# Edits to an antibody Fv designed against a YueH-like protein

The target was a YueH-like protein from Bacillaceae, possibly a single domain of it. The site was a mostly helical surface, bordered by a few strand and loop residues.

Target: MKTRKSVVDGHELKIFLHENKKEELVLIAIPELEWSYALTYEEISNDFALLTESRMKERGIDSHEAAGFALRLLQWIREM

Starting Fv: VH: QVQLVQSGAEVKKPGASVKVSCKASGYTITSQFIHWVRQAPGQGLEWMGRIIFDEDETKYAPRLQDRVTMTRDTSTSTVYMELSSLRSEDTAVYYCARNGERDVTFEYWGQGTTVTVSS VL: DVVMTQSPLSLPVTLGQPASISCKSSQSLLNRMGFSFLNWFQQRPGQSPRRLIYEASKRSSGVPDRFSGSGSGTDFTLKISRVEAEDVGVYYCMQDTLSSSTFGQGTRLEIK

Residues are numbered sequentially along each chain, not by an antibody scheme. Binder residues are marked VH or VL, and unmarked residues belong to the target. All structures and changes in binding were computed predictions, and none was confirmed experimentally. Each trial was compared with the parent sequence, meaning the best design up to that point.

Trial 1. VL F37I replaced a phenylalanine that lay against Arg78. The variant was inferior by the score. It had no reliable pose, so the new contacts were unknown, but the shorter, branched isoleucine may have supported Arg78 less well than the ring.

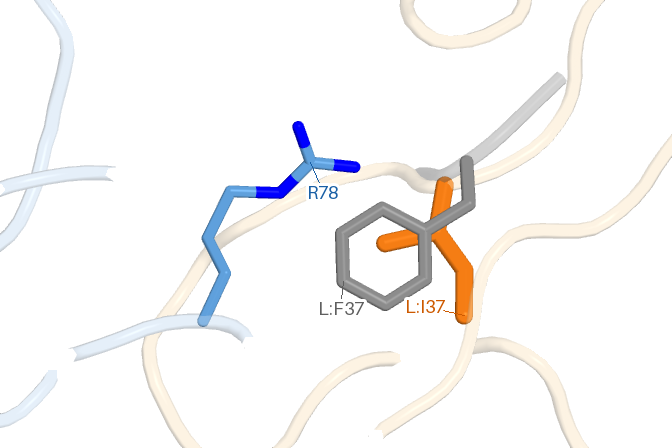
VL F37I beside Arg78, with the old side chain in gray, the new one in orange and the target residue in blue. These views use one predicted model apiece and draw its polar contacts as dashes; the text follows the consensus of the predictions, so the two can differ.

Trial 2. VH G100I added a side chain to a CDR-H3 glycine that only grazed Leu71. By the model, the variant was far less likely to bind, and it could not be placed with confidence. Isoleucine may have crowded the loop or disfavored a backbone shape open to glycine.

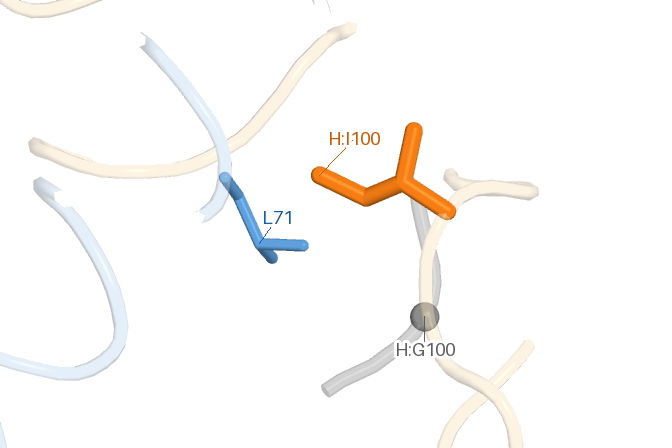
VH G100I near Leu71, with the variant superimposed on the parent's pose.

Trial 3. VL R32Q + VL F37Y changed two CDR-L1 residues. VL Arg32 had formed a salt bridge with Glu19, touched Tyr41 and the like-charged Lys21, and hydrogen-bonded to the Met80 backbone, while VL Phe37 had met Arg78. The pair was inferior by the score and gave an uncertain pose. Losing the salt bridge was one plausible cost, but neither edit was tested alone.

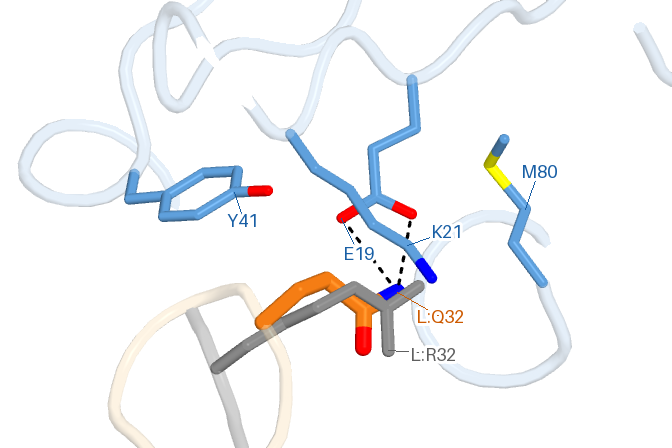
VL R32Q with Glu19, Lys21, Tyr41 and Met80.

Trial 4. VH E55D shortened a CDR-H2 glutamate that paired with Arg72, hydrogen-bonded to Ser6 and touched Trp76. The variant was superior by the score and became the parent sequence. Aspartate kept only the Arg72 salt bridge, and VH Glu57 gained one to the same arginine. VL Met33 reached Met80 and VL Leu98 reached Glu79, while VL Arg32 left Tyr41. The shorter acid may have let the loop settle better around Arg72.

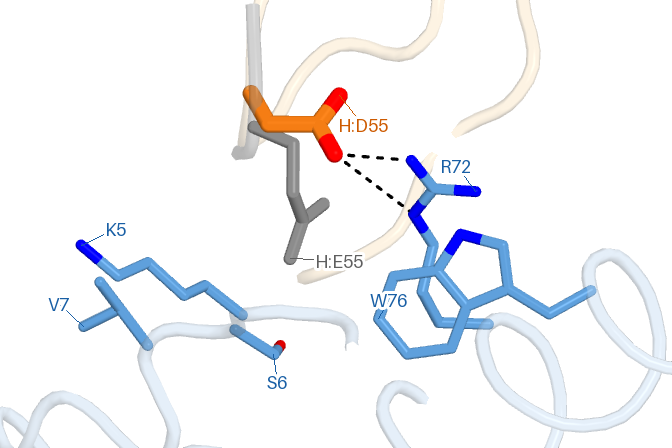
VH E55D with Ser6, Arg72 and Trp76.

Trial 5. VL M33I replaced a CDR-L1 methionine that nestled among Glu19, Val26, Tyr41, Ile44, Ile77 and Met80, its backbone hydrogen-bonded to Ser45. Binding became far less likely, by the model, and no dependable pose emerged. This largely hydrophobic pocket probably suited a long, flexible side chain better than one branched next to the backbone.

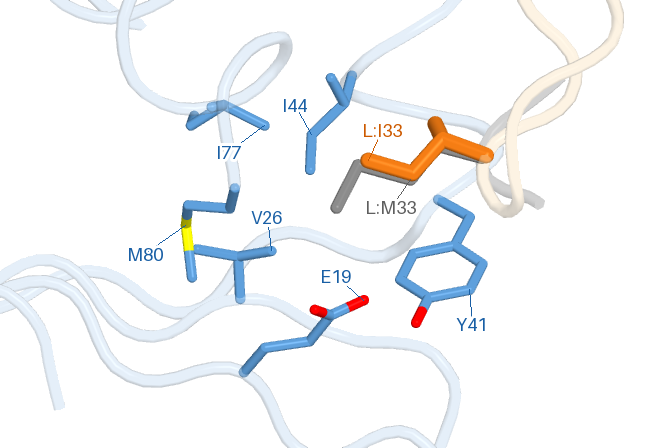
VL M33I among Glu19, Val26, Tyr41, Ile44, Ile77 and Met80.

Trial 6. VH V104L + VL A56G altered a CDR-H3 valine touching Leu71, Leu74 and Arg78, and a CDR-L2 alanine with no consistent target contact. The pair was more likely to bind, by the model, and both edits were carried forward. Leucine kept those contacts and added Gln75, and VH Arg102 gained Leu50. VH Arg50 lost its salt bridge with Glu79, and VL Met33 left Met80. Fuller packing against the helix was a likely reason, although the two edits were not separated.

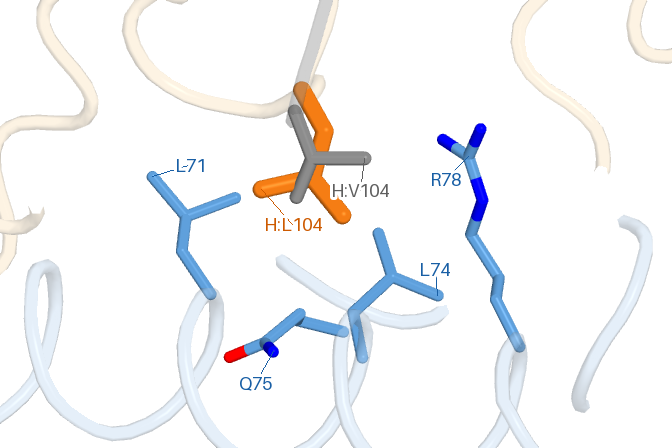
VH V104L against Leu71, Leu74, Gln75 and Arg78.

Trial 7. VH T30Y put a ring in place of a CDR-H1 threonine that rested on His64 and Glu65. The variant was comparable by the score and was not kept. Tyrosine lay on Gly68 instead, and VL Met33 lost Val26, suggesting an exchange of contacts with little net benefit.

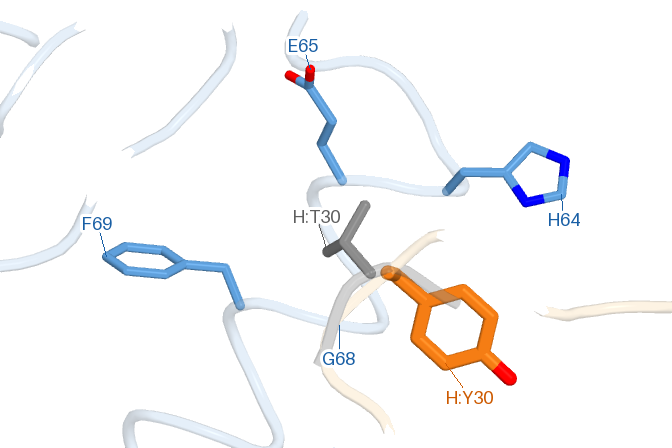
VH T30Y with His64, Glu65, Gly68 and Phe69.

Trial 8. VH L104W enlarged the leucine that contacted Leu71, Leu74, Gln75 and Arg78. By the score, it was inferior to the parent sequence. Tryptophan lost Gln75, VH Arg102 lost Leu50, and CDR-H1 traded a hydrogen bond to the Gly68 backbone for one to Glu65. Its bulk may have shifted the Fv, which would fit a preference for intermediate size here.

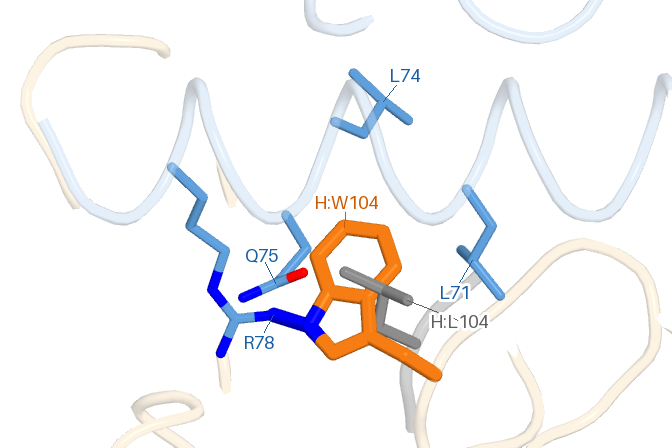
VH L104W against Leu71, Leu74, Gln75 and Arg78.

Trial 9. VH I52D + VL F35M replaced a CDR-H2 isoleucine lying on Arg72 and a CDR-L1 phenylalanine touching Ile44, Ser45, Leu74 and Arg78. The variant was about as likely to bind, by the model, and neither edit was retained. Methionine exchanged Leu74 for Ile77. VH Asp52 and VH Asp54 formed salt bridges with Arg72 as VH Asp55 lost its own, so the acids may simply have competed for one arginine.

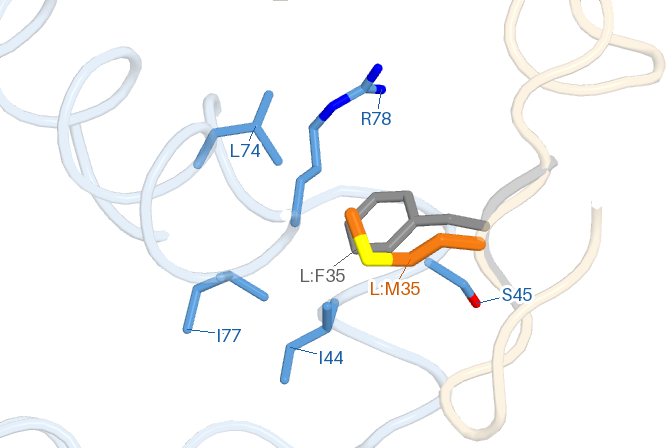
VL F35M with Ile44, Ser45, Leu74, Ile77 and Arg78.

Trial 10. VL M33L changed the methionine then in contact with Glu19, Val26, Tyr41, Ile44 and Ile77. The result was inferior by the score. Leucine reached only Tyr41 and Ile44, and nearby VL Phe35 lost Ile44. As with isoleucine, hydrophobicity apparently could not substitute for methionine's unbranched reach.

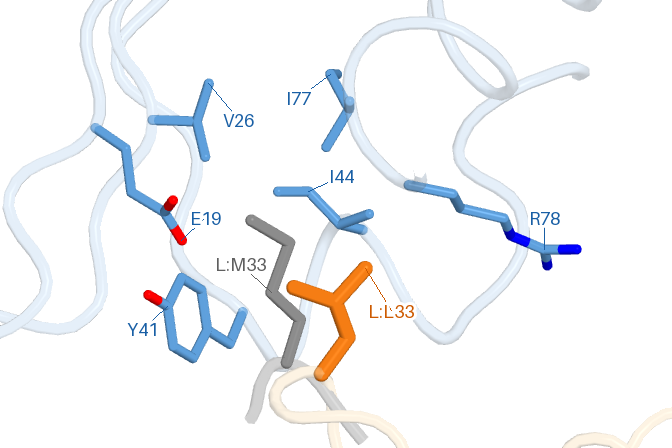
VL M33L among Glu19, Val26, Tyr41, Ile44 and Ile77.

Trial 11. VL R32W replaced the arginine that paired with Glu19, touched Lys21 and Tyr41, and bonded to the Met80 backbone. The score was about level, and the parent sequence stood. Tryptophan lay against Glu19, Val26, Tyr41 and Met80 and hydrogen-bonded to the Ile77 backbone, while VL Met33 lost Glu19 and Val26. New packing and relief of the repulsion from Lys21 may have offset the lost salt bridge.

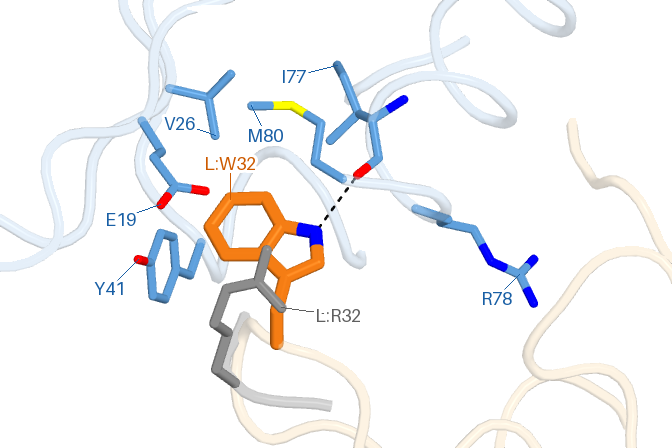
VL R32W with Glu19, Val26, Tyr41, Ile77 and Met80, the parent superimposed on the variant's pose.

Trial 12. VL F35W + VL D96A edited two partners of Arg78. VL Phe35 had also touched Ile44, Ser45 and Leu74, while VL Asp96 in CDR-L3 had held Arg78 by a salt bridge and a backbone hydrogen bond. The pair was far inferior by the score. Alanine scarcely reached Arg78, tryptophan exchanged Ser45 for Ile77, and VL Met33 lost Glu19 and Ile44. The missing charge pair, crowding by tryptophan or both could have been responsible.

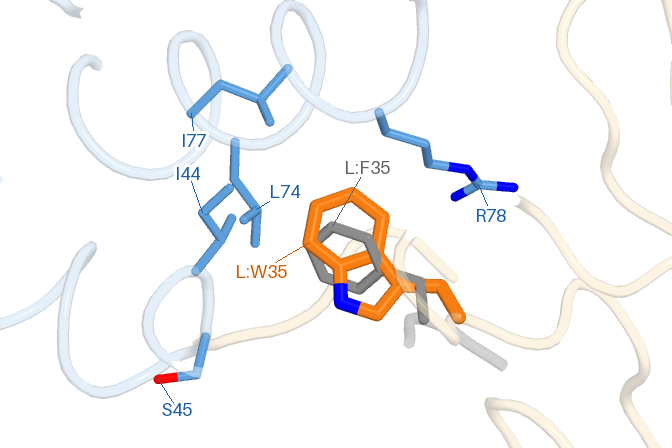
VL F35W with Ile44, Ser45, Leu74, Ile77 and Arg78.

Trial 13. VH R102Y replaced a CDR-H3 arginine that lay across Ala49 and Leu50 and formed a salt bridge with Glu53. Binding was about equally likely, by the model, and the edit was dropped. Tyrosine touched the same residues and hydrogen-bonded to Glu53, suggesting that a large side chain with a polar tip sufficed without a charge.

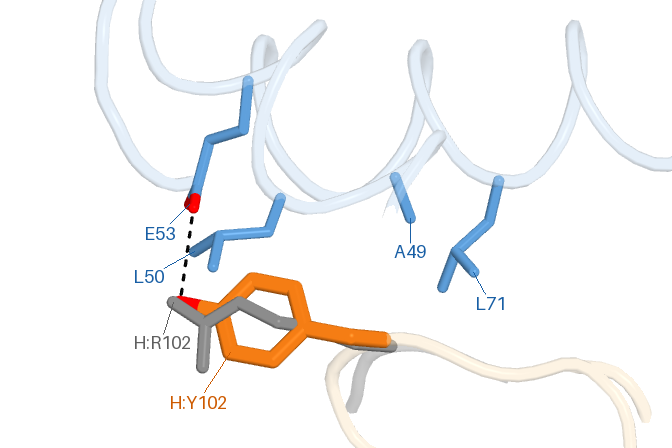
VH R102Y with Ala49, Leu50, Glu53 and Leu71.

Trial 14. VL L98P changed a CDR-L3 leucine that had no persistent target contact in the parent sequence. The variant was superior by the score and became the new parent sequence. Proline rested against Arg78 and Glu79, while VH Thr30 lost His64. Its ring may have stiffened the loop in a shape that fitted the end of this helix.

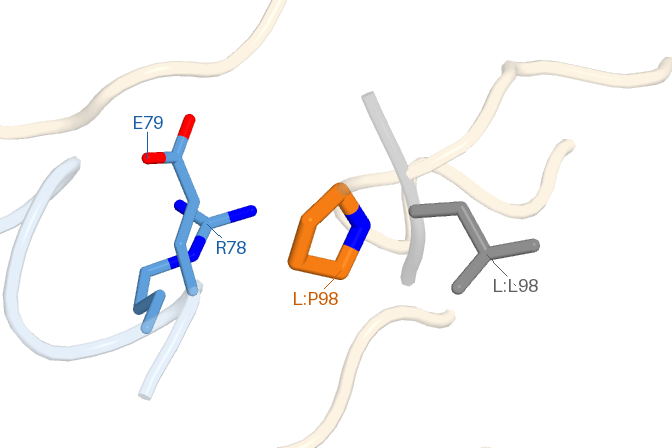
VL L98P beside Arg78 and Glu79.

Trial 15. VL R32H + VL K58R replaced the arginine contacting Glu19, Lys21 and Met80 and a CDR-L2 lysine bonded to the Asn46 backbone. The pair was comparable by the score and was not adopted. Histidine hydrogen-bonded to Glu19 and touched Tyr41, and VL Arg58 kept the Asn46 bond and paired with Asp47. The new salt bridge may have balanced the loss of the old one and of the bond from VL Met33 to Ser45.

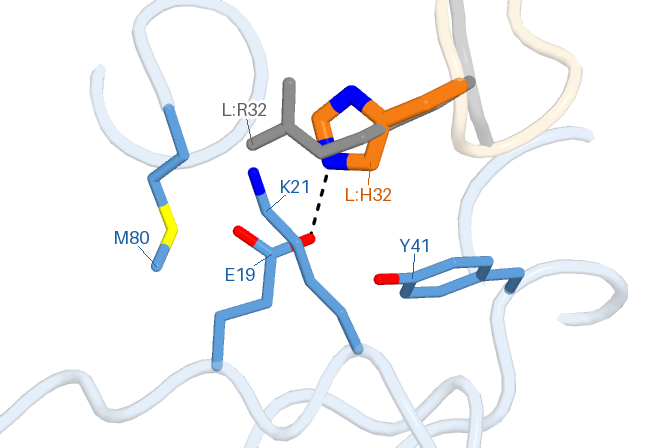
VL R32H with Glu19, Lys21, Tyr41 and Met80.

Trial 16. VH E101L removed the charge of a CDR-H3 glutamate that only brushed Leu71. By the model, binding was about as likely as before, and the parent sequence was kept. Leucine made the same marginal contact, so this side chain probably contributed little to the interface.

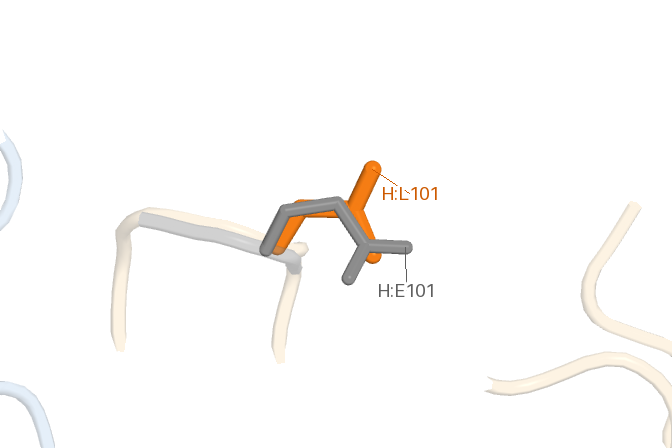
VH E101L, with no target residue near enough to be drawn.

Trial 17. VH Y27K replaced a CDR-H1 tyrosine that leaned on His64. The score was essentially unchanged, and the edit was not carried forward. Lysine found no lasting partner and VH Thr30 lost Glu65, suggesting that these contacts were dispensable.

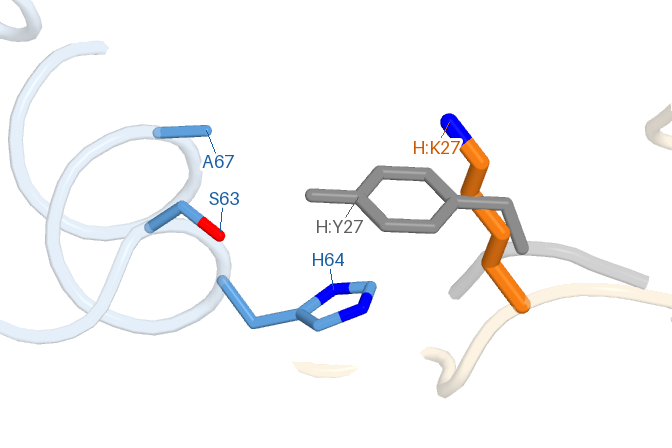
VH Y27K near Ser63, His64 and Ala67.

Trial 18. VL R32V shortened the residue that paired with Glu19, lay beside Lys21 and bonded to the Met80 backbone. The variant was less likely to bind, by the model. Valine only skimmed Glu19 and Tyr41, and VL Met33 lost its backbone bond to Ser45. Unlike tryptophan or histidine, valine apparently offered too little reach or hydrogen bonding to replace arginine.

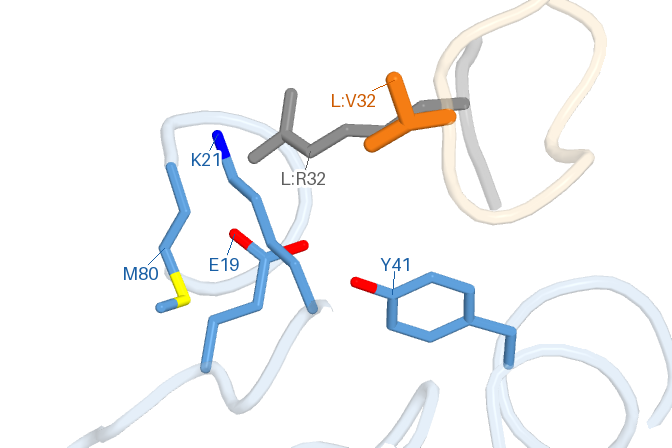
VL R32V with Glu19, Lys21, Tyr41 and Met80.

The best design came from trial 14 and carried VH E55D + VH V104L + VL A56G + VL L98P. It was far superior to the starting Fv by the score, and its interface was predicted with confidence.

Final Fv: VH: QVQLVQSGAEVKKPGASVKVSCKASGYTITSQFIHWVRQAPGQGLEWMGRIIFDDDETKYAPRLQDRVTMTRDTSTSTVYMELSSLRSEDTAVYYCARNGERDLTFEYWGQGTTVTVSS VL: DVVMTQSPLSLPVTLGQPASISCKSSQSLLNRMGFSFLNWFQQRPGQSPRRLIYEGSKRSSGVPDRFSGSGSGTDFTLKISRVEAEDVGVYYCMQDTPSSSTFGQGTRLEIK

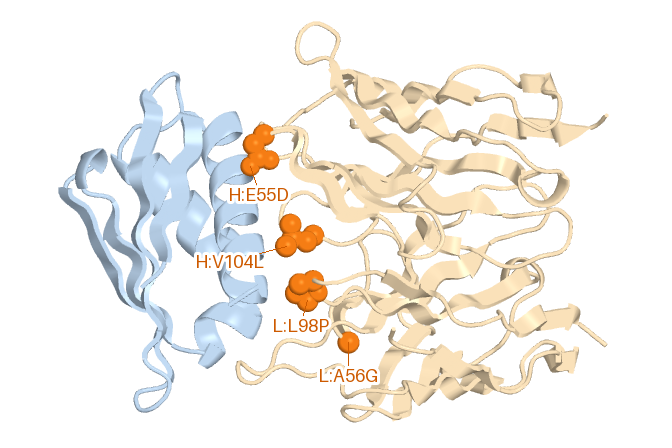
The final complex, with the target in pale blue, the Fv in pale orange and side chains that differ from the start as orange spheres.

Overall, the predictions favored an interface built around the helix bearing Leu71, Arg72 and Arg78, together with the neighboring pocket at Tyr41, Ile44 and Ile77. That pocket preferred methionine at VL 33. Arg72 was best met by aspartate at VH 55 alongside VH Glu57, and Leu71, Leu74 and Gln75 by a medium-sized aliphatic residue at VH 104, although leucine arrived there together with VL Gly56. Around Arg78, the favored arrangement combined phenylalanines at VL 35 and VL 37, an acid at VL 96 and proline at VL 98. VL 32 and VH 102 tolerated large, hydrogen-bonding side chains with or without a charge.

The predictions argued against branched residues at VL 33, a short nonpolar residue at VL 32, isoleucine at VH 100 or VL 37, and tryptophan at VH 104. They also disfavored VL R32Q + VL F37Y and, strongly, enlarging VL 35 while removing the acid at VL 96.